# Side-chain swaps in a nanobody against a ubiquinone-binding protein

The binder, a nanobody, covers a largely nonpolar surface of a ubiquinone-binding protein from Pseudomonadota, where a strand, neighboring loops and a helix meet. Nothing here has been made or assayed: all structures and outcomes are computed.

Target: MREVKRSALVAQTPGRMYALVNDVESYPSFVPWCHYARVESRSAEEIVATLGVRRGPLQAEFTTRNELEPPRRVRMHLLRGPFRTLEGEWLITPIGDVGTRVELTMRFEFASSLAAMMFEPLFEQTVASLVDAFVTRARELHV

Starting binder: QVQLQESGGGLVQPGGSLRLSCAASGTISITSLLGWYRQAPGKERELVASILLEYLTAYAESVEGRFTISRDNVKNTLYLQMNSLKPEDTAMYYCRDENTGSWGQGTQVTVSS

The two are predicted to dock like this:
Amino acid sequence: MREVKRSALVAQTPGRMYALVNDVESYPSFVPWCHYARVESRSAEEIVATLGVRRGPLQAEFTTRNELEPPRRVRMHLLRGPFRTLEGEWLITPIGDVGTRVELTMRFEFASSLAAMMFEPLFEQTVASLVDAFVTRARELHV
Amino acid sequence: QVQLQESGGGLVQPGGSLRLSCAASGTISITSLLGWYRQAPGKERELVASILLEYLTAYAESVEGRFTISRDNVKNTLYLQMNSLKPEDTAMYYCRDENTGSWGQGTQVTVSS
Repeated sequence: MREVKRSALVAQTPGRMYALVNDVESYPSFVPWCHYARVESRSAEEIVATLGVRRGPLQAEFTTRNELEPPRRVRMHLLRGPFRTLEGEWLITPIGDVGTRVELTMRFEFASSLAAMMFEPLFEQTVASLVDAFVTRARELHV
Repeated sequence: QVQLQESGGGLVQPGGSLRLSCAASGTISITSLLGWYRQAPGKERELVASILLEYLTAYAESVEGRFTISRDNVKNTLYLQMNSLKPEDTAMYYCRDENTGSWGQGTQVTVSS
């Protein structure tokens, strides 16, 4: 079982960051390891999304049910993928009048202990870099 | 006991294609990491491709883009589609269930003009 927790302060509104986190189909344009992304279904309560990962020799695909609690929280639950468990949470917190704290927590375990030894460190680094990608994207999207 | 048996090897010209199969006589765990290895004469056995479920694959750099690993859990079978074959791909090919450490007996692939 691995846990990754990363956070950053951005000069964007909480609503803007919430929208960016949920615009899953845009991830390939700014998340370097994201080879493809698709939304399988969308409602007011949830998004079912599939991400394709390419990182060095590793290629993986996983699908999550993203439980929406606007405008502050998204909880991610595993539907399909090479994991025994995967749970995630985005928290979006206003800081003062003009800032936002964006925090990602992800807990995961690959379905094979040998695959865990081989690939968990690389996937851990991959997840950790996701917040950095959002920070960079937030700067590009001038409001 | 799980026994693994490879098939589909043979002689092929450079640029050709082959599809290897690995059949299991027992139940392979759906969560097993499965792999294809190869061993050329006088060399160590090397990992060519791995698959976990149908959602995670990894390939050796030398075969990326040319080889595709897949599995059929209903038929209990592992596959390796090999395209754009090169003489350097000549080797005995083995499948392995990494969870149990079981090996197949191998199938020869020879790429020669």

Numbering is sequential along each chain, with no antibody scheme. Swaps are always in the binder, and target residues are marked as such. Each candidate is built on and compared with the current lead, initially the starting binder.

## 1. Positions 31 and 98

With T to W at position 31 in CDR1 and E to G at position 98 in CDR3, the predicted interface is far worse. T31 lies against target A111 and E98 against target L114 in the lead, but the candidate cannot be placed reliably. Added bulk at one site or a missing side chain at the other could be responsible.

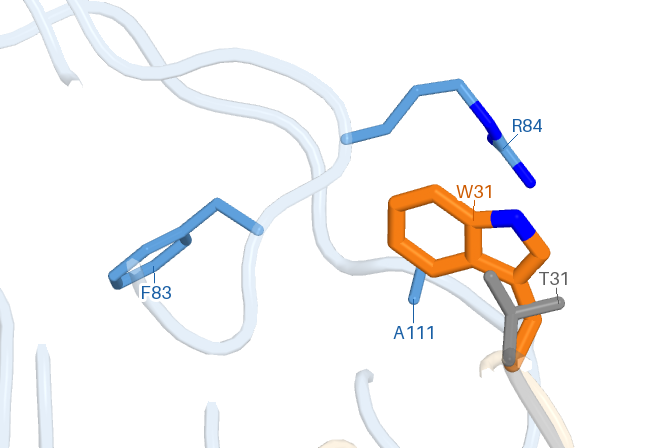
T to W at position 31 near target F83, R84 and A111, with the old side chain gray, the new one orange and target residues blue. Dashes in these pictures mark polar contacts in a single prediction; the discussion ignores those that don't recur across predictions.

## 2. Positions 55, 57 and 59

The candidate combining Y to T at position 55, T to I at position 57 and Y to W at position 59, all in CDR2, is predicted to bind less strongly. In the lead, Y55 and T57 form backbone hydrogen bonds with target E61 and Q59, respectively, while Y59 only grazes target P57. Y55 also covers target R80, G81 and P82. No dependable pose emerges, and the three effects cannot be separated.

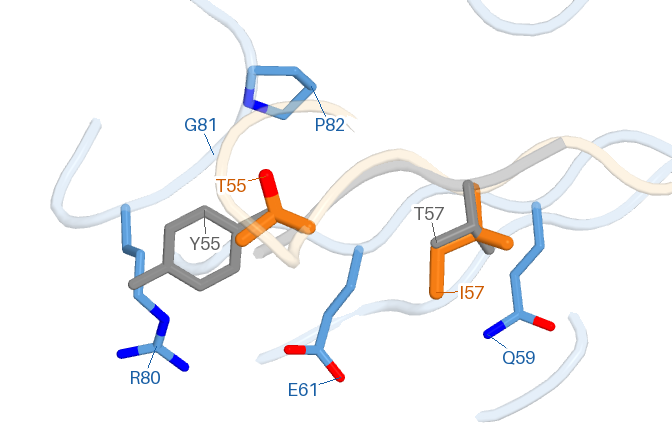
Y to T at position 55 and T to I at position 57, with target Q59, E61 and R80 to P82.

## 3. Positions 55 and 56

After Y to D at position 55 and L to I at position 56, the modelled grip is far looser. The lead's L56 nestles among target L58, A60, P82, F110 and F119. The candidate's placement is uncertain, but isoleucine's earlier branching may fit this hollow poorly, and aspartate could be repelled by target E61.

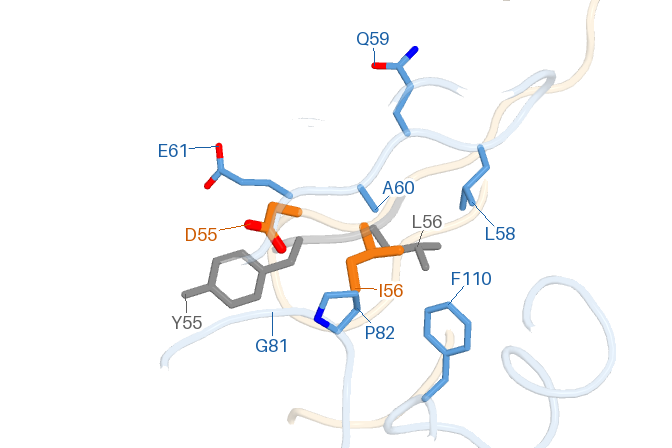
Y to D at position 55 and L to I at position 56, overlaid on the lead's pose near target A60, E61 and P82.

## 4. Positions 52 and 55

Predicted binding after L to G at position 52 in CDR2 and Y to D at position 55 is far weaker. L52 rests on target P82, A111 and S112 in the lead. Both swaps remove nonpolar surface, which may explain why no reliable pose is found.

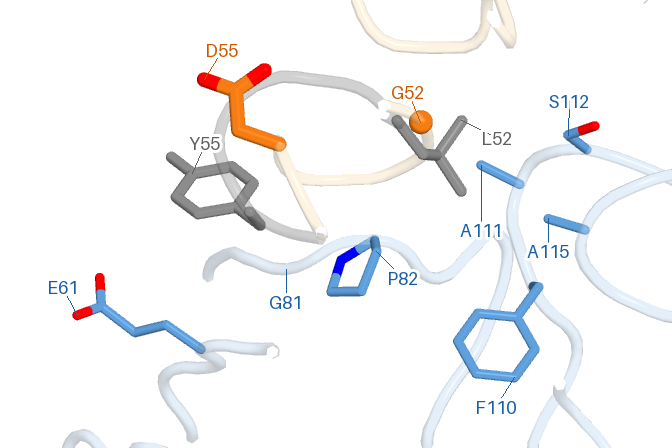
L to G at position 52 and Y to D at position 55, overlaid on the lead's pose near target E61, P82 and A111.

## 5. Position 57

The binder bearing T to R at position 57 outperforms the current lead in the prediction and replaces it. Arginine keeps the backbone hydrogen bond to target Q59, while binder Y59 gains a backbone bond to target P57 and packs against target Q59. The swap seems to extend CDR2's pairing with the target strand, though the contacts do not show how arginine brings this about.

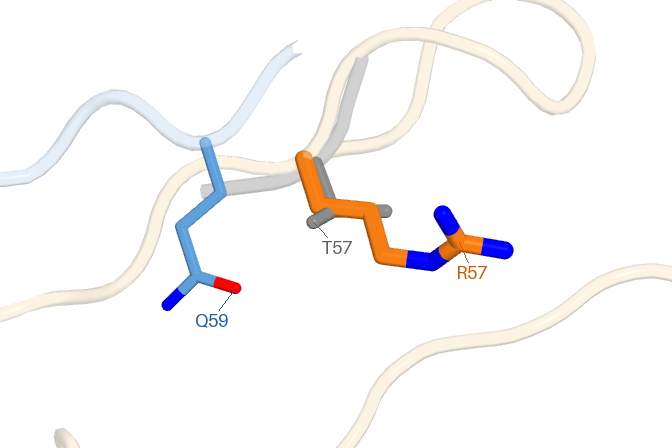
T to R at position 57, beside target Q59.

## 6. Positions 52, 55 and 56

For L to I at position 52, Y to E at position 55 and L to Q at position 56, the computed interface is far worse. The lead's three residues all touch target P82, and L56 also meets target L58, F110 and F119. The candidate has no trustworthy pose; two polar replacements plausibly suit this oily patch badly.

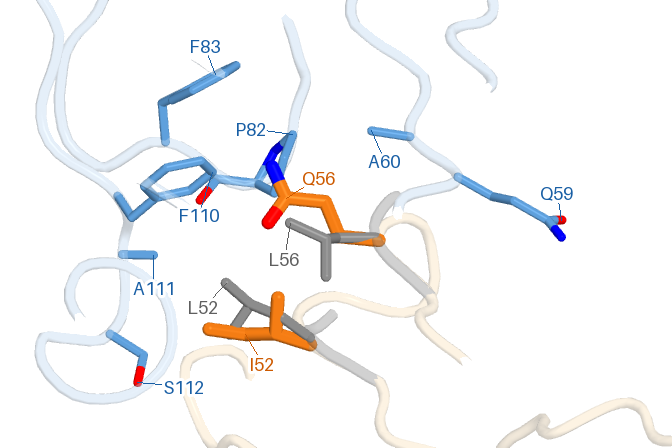
L to I at position 52 and L to Q at position 56, overlaid on the lead's pose near target P82, F110 and S112.

## 7. Positions 30, 31 and 59

The candidate with I to E at position 30, T to E at position 31 and Y to I at position 59 is expected to bind more strongly and becomes the current lead. CDR1 position 30 makes no lasting contact either way, and E31 now only brushes target A111. I59 keeps the backbone bond to target P57 but loses tyrosine's packing on target Q59.

Elsewhere, binder L52 shifts from target P82 and S112 to helix residues L114 and A115, binder L56 gains target A60, and binder L33 loses target A115. This repacking may underlie the gain, which cannot be assigned to one swap.

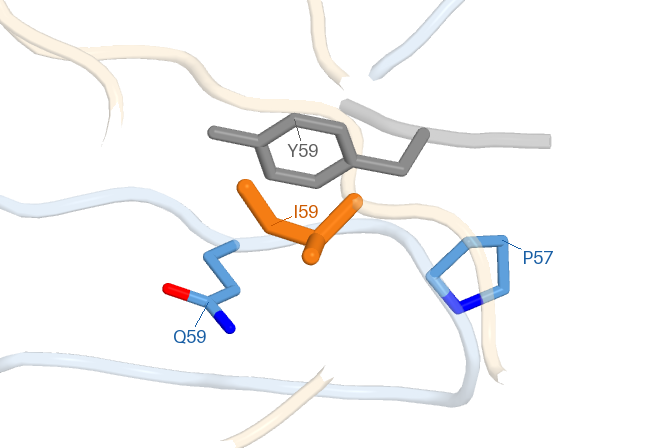
Y to I at position 59, beside target P57 and Q59.

## 8. Positions 56 and 57

With L to W at position 56 and R to S at position 57, the predicted grip is far looser. The lead's L56 fits among target A60, P82, A115 and F119, and R57 bonds to the target Q59 backbone. The candidate docks without confidence. Tryptophan may overfill the hollow, but losing arginine could also matter.

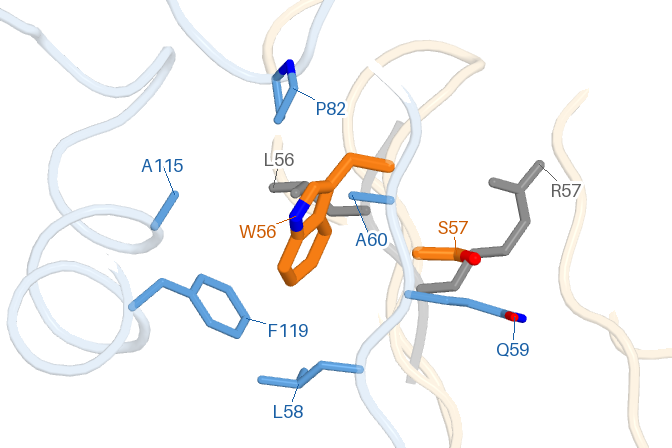
L to W at position 56 and R to S at position 57, with target Q59, A60, P82 and F119.

## 9. Positions 54 and 58

Modelled binding after E to Q at position 54 and A to M at position 58, both in CDR2, is stronger, and this candidate becomes the current lead. Neither residue at 54 holds a stable contact. Where alanine skims target P57 and L58, methionine packs against both and reaches target M118, which binder L52 now also touches. A longer, flexible nonpolar side chain plausibly fills space between strand and helix, although it is not tried alone.

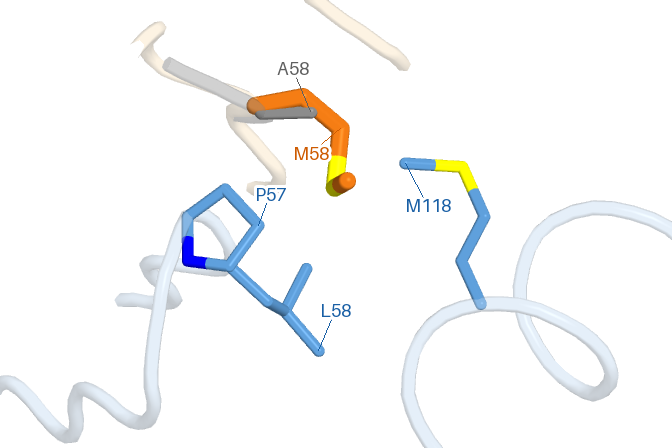
A to M at position 58, with target P57, L58 and M118.

## 10. Positions 33, 53 and 55

The binder bearing L to F at position 33, L to F at position 53 and Y to H at position 55 is predicted to underperform the current lead. In CDR1, F33 keeps target L114 and adds M118. In CDR2, F53 trades target P82 for A111, while H55 retains its backbone bond but loses target R80. Reduced coverage of that target loop may outweigh the new contacts.

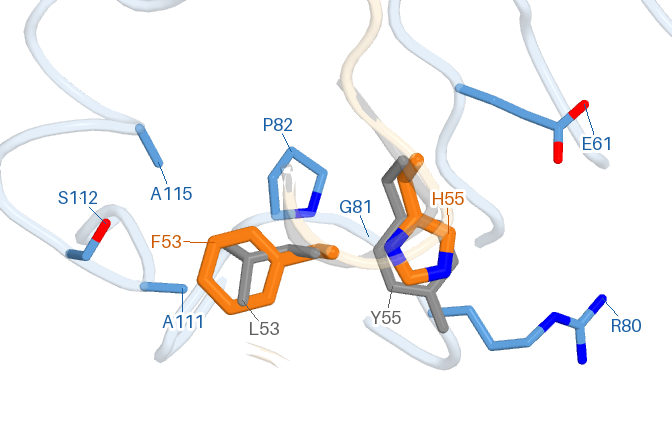
L to F at position 53 and Y to H at position 55, with target E61, R80, P82 and A111.

## 11. Positions 33 and 56

For L to V at position 33 and L to H at position 56, the predicted interface is far worse. In the lead, L33 touches target L114, and L56 contacts target A60, P82, A115, M118 and F119. The candidate's pose is unresolved; valine may fall short, and polar histidine may be costly to bury.

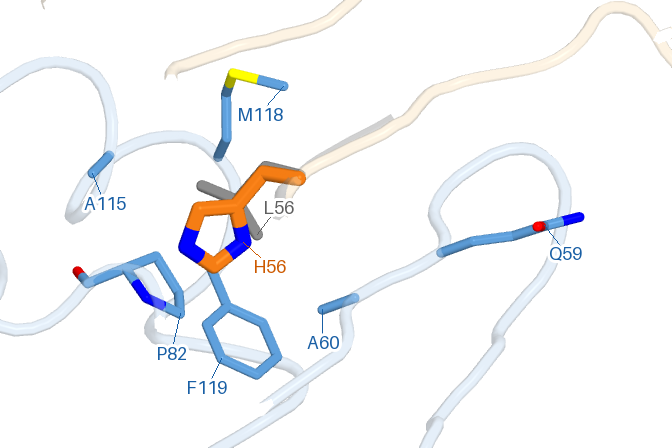
L to H at position 56, overlaid on the lead's pose near target A60, P82, M118 and F119.

## 12. Positions 52 and 55

The candidate with L to V at position 52 and Y to E at position 55 probably binds far less strongly, according to the prediction. Valine keeps target L114 and M118 but loses A115. Glutamate keeps its backbone bond and target G81 but loses R80 and P82. Thinner packing at both sites is a likely cause.

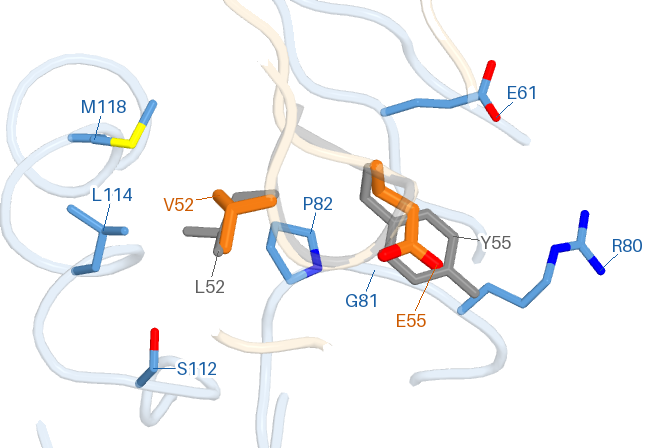
L to V at position 52 and Y to E at position 55, with target E61, P82, L114 and M118.

## 13. Position 55

With Y to T at position 55 alone, the computed grip is looser. The backbone bond to target E61 and contact with G81 survive, but target R80 and P82 are lost, and binder L56 picking up target L58 does not compensate. This suggests that tyrosine's broad ring matters in its own right.

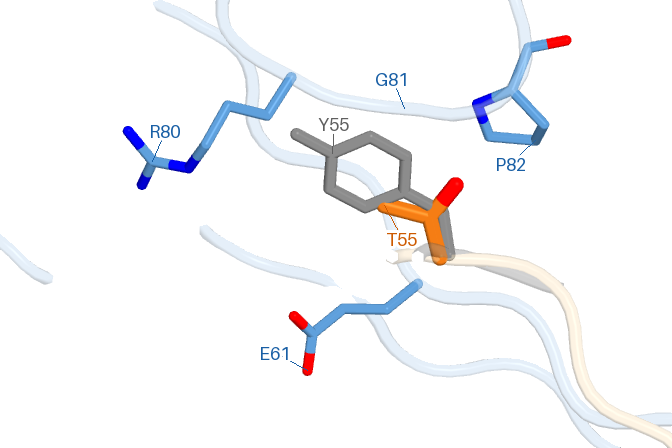
Y to T at position 55, with target E61, R80, G81 and P82.

## 14. Position 57

Predicted binding after R to K at position 57 is far weaker. Lysine retains both the positive charge and the backbone bond to target Q59. The contacts leave the drop unexplained, but charge alone appears insufficient.

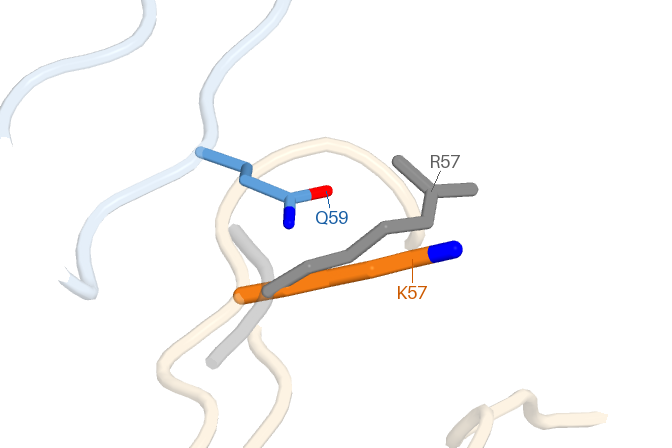
R to K at position 57, beside target Q59.

## 15. Position 99

The binder bearing N to Q at position 99 in CDR3 is predicted to perform about like the current lead, which stays. Neither amide engages the target consistently, so the extra length presumably matters little.

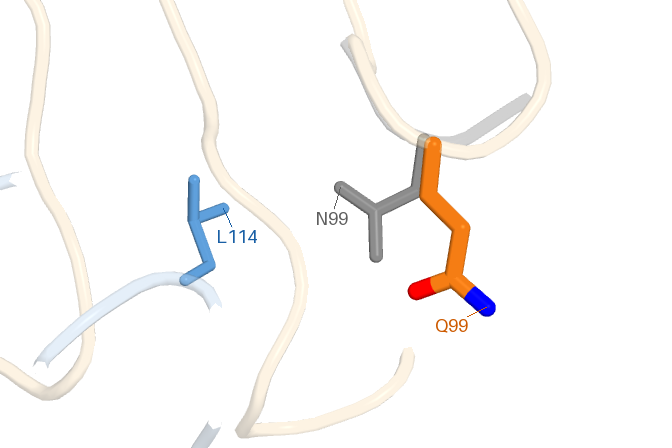
N to Q at position 99, with target L114.

## 16. Positions 55 and 56

With Y to R at position 55 and L to V at position 56, the modelled interface is far worse, and no credible pose results. Arginine brings a like charge near target R80, where tyrosine packs in the lead, while valine may underfill leucine's hollow beside target F119.

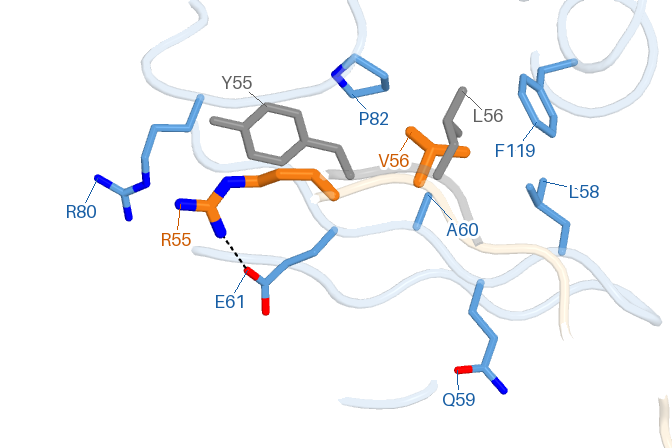
Y to R at position 55 and L to V at position 56, overlaid on the lead's pose near target R80, P82 and F119.

## What the predictions favor

The best design is candidate 9, which carries the swaps of candidates 5, 7 and 9. Its interface is confidently modelled, and its predicted binding is far better than the starting binder's.

Final binder: QVQLQESGGGLVQPGGSLRLSCAASGTISEESLLGWYRQAPGKERELVASILLQYLRMIAESVEGRFTISRDNVKNTLYLQMNSLKPEDTAMYYCRDENTGSWGQGTQVTVSS

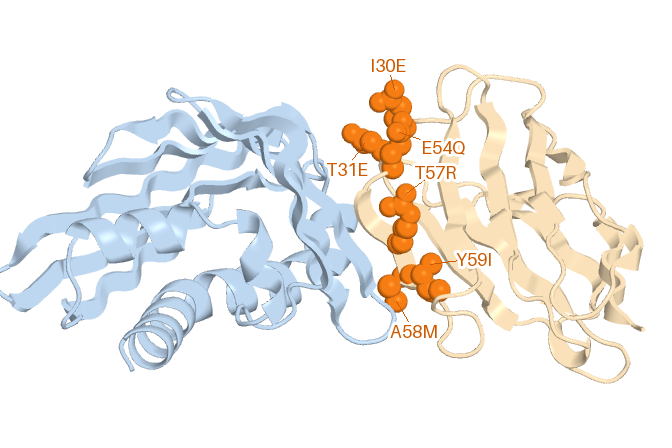
The final complex, with the target pale blue, the binder pale orange and side chains differing from the start as orange spheres.

CDR2 carries most of the interface. The backbones of binder positions 55, 57 and 59 pair with target E61, Q59 and P57, respectively. The predictions favor tyrosine at 55 over the target's R80 to P82 loop, leucine at 56 in the nonpolar hollow, and arginine at 57 over threonine or lysine. A long nonpolar residue such as methionine appears to suit 58. Binder L33 and L52 cover the target helix, binder L53 meets target P82, and framework E64 forms a salt bridge with target R54.

The predictions argue against small or charged residues at 55, shortening 52, and altering the size, branching or polarity of 56, although 52 and 56 are only changed alongside other swaps.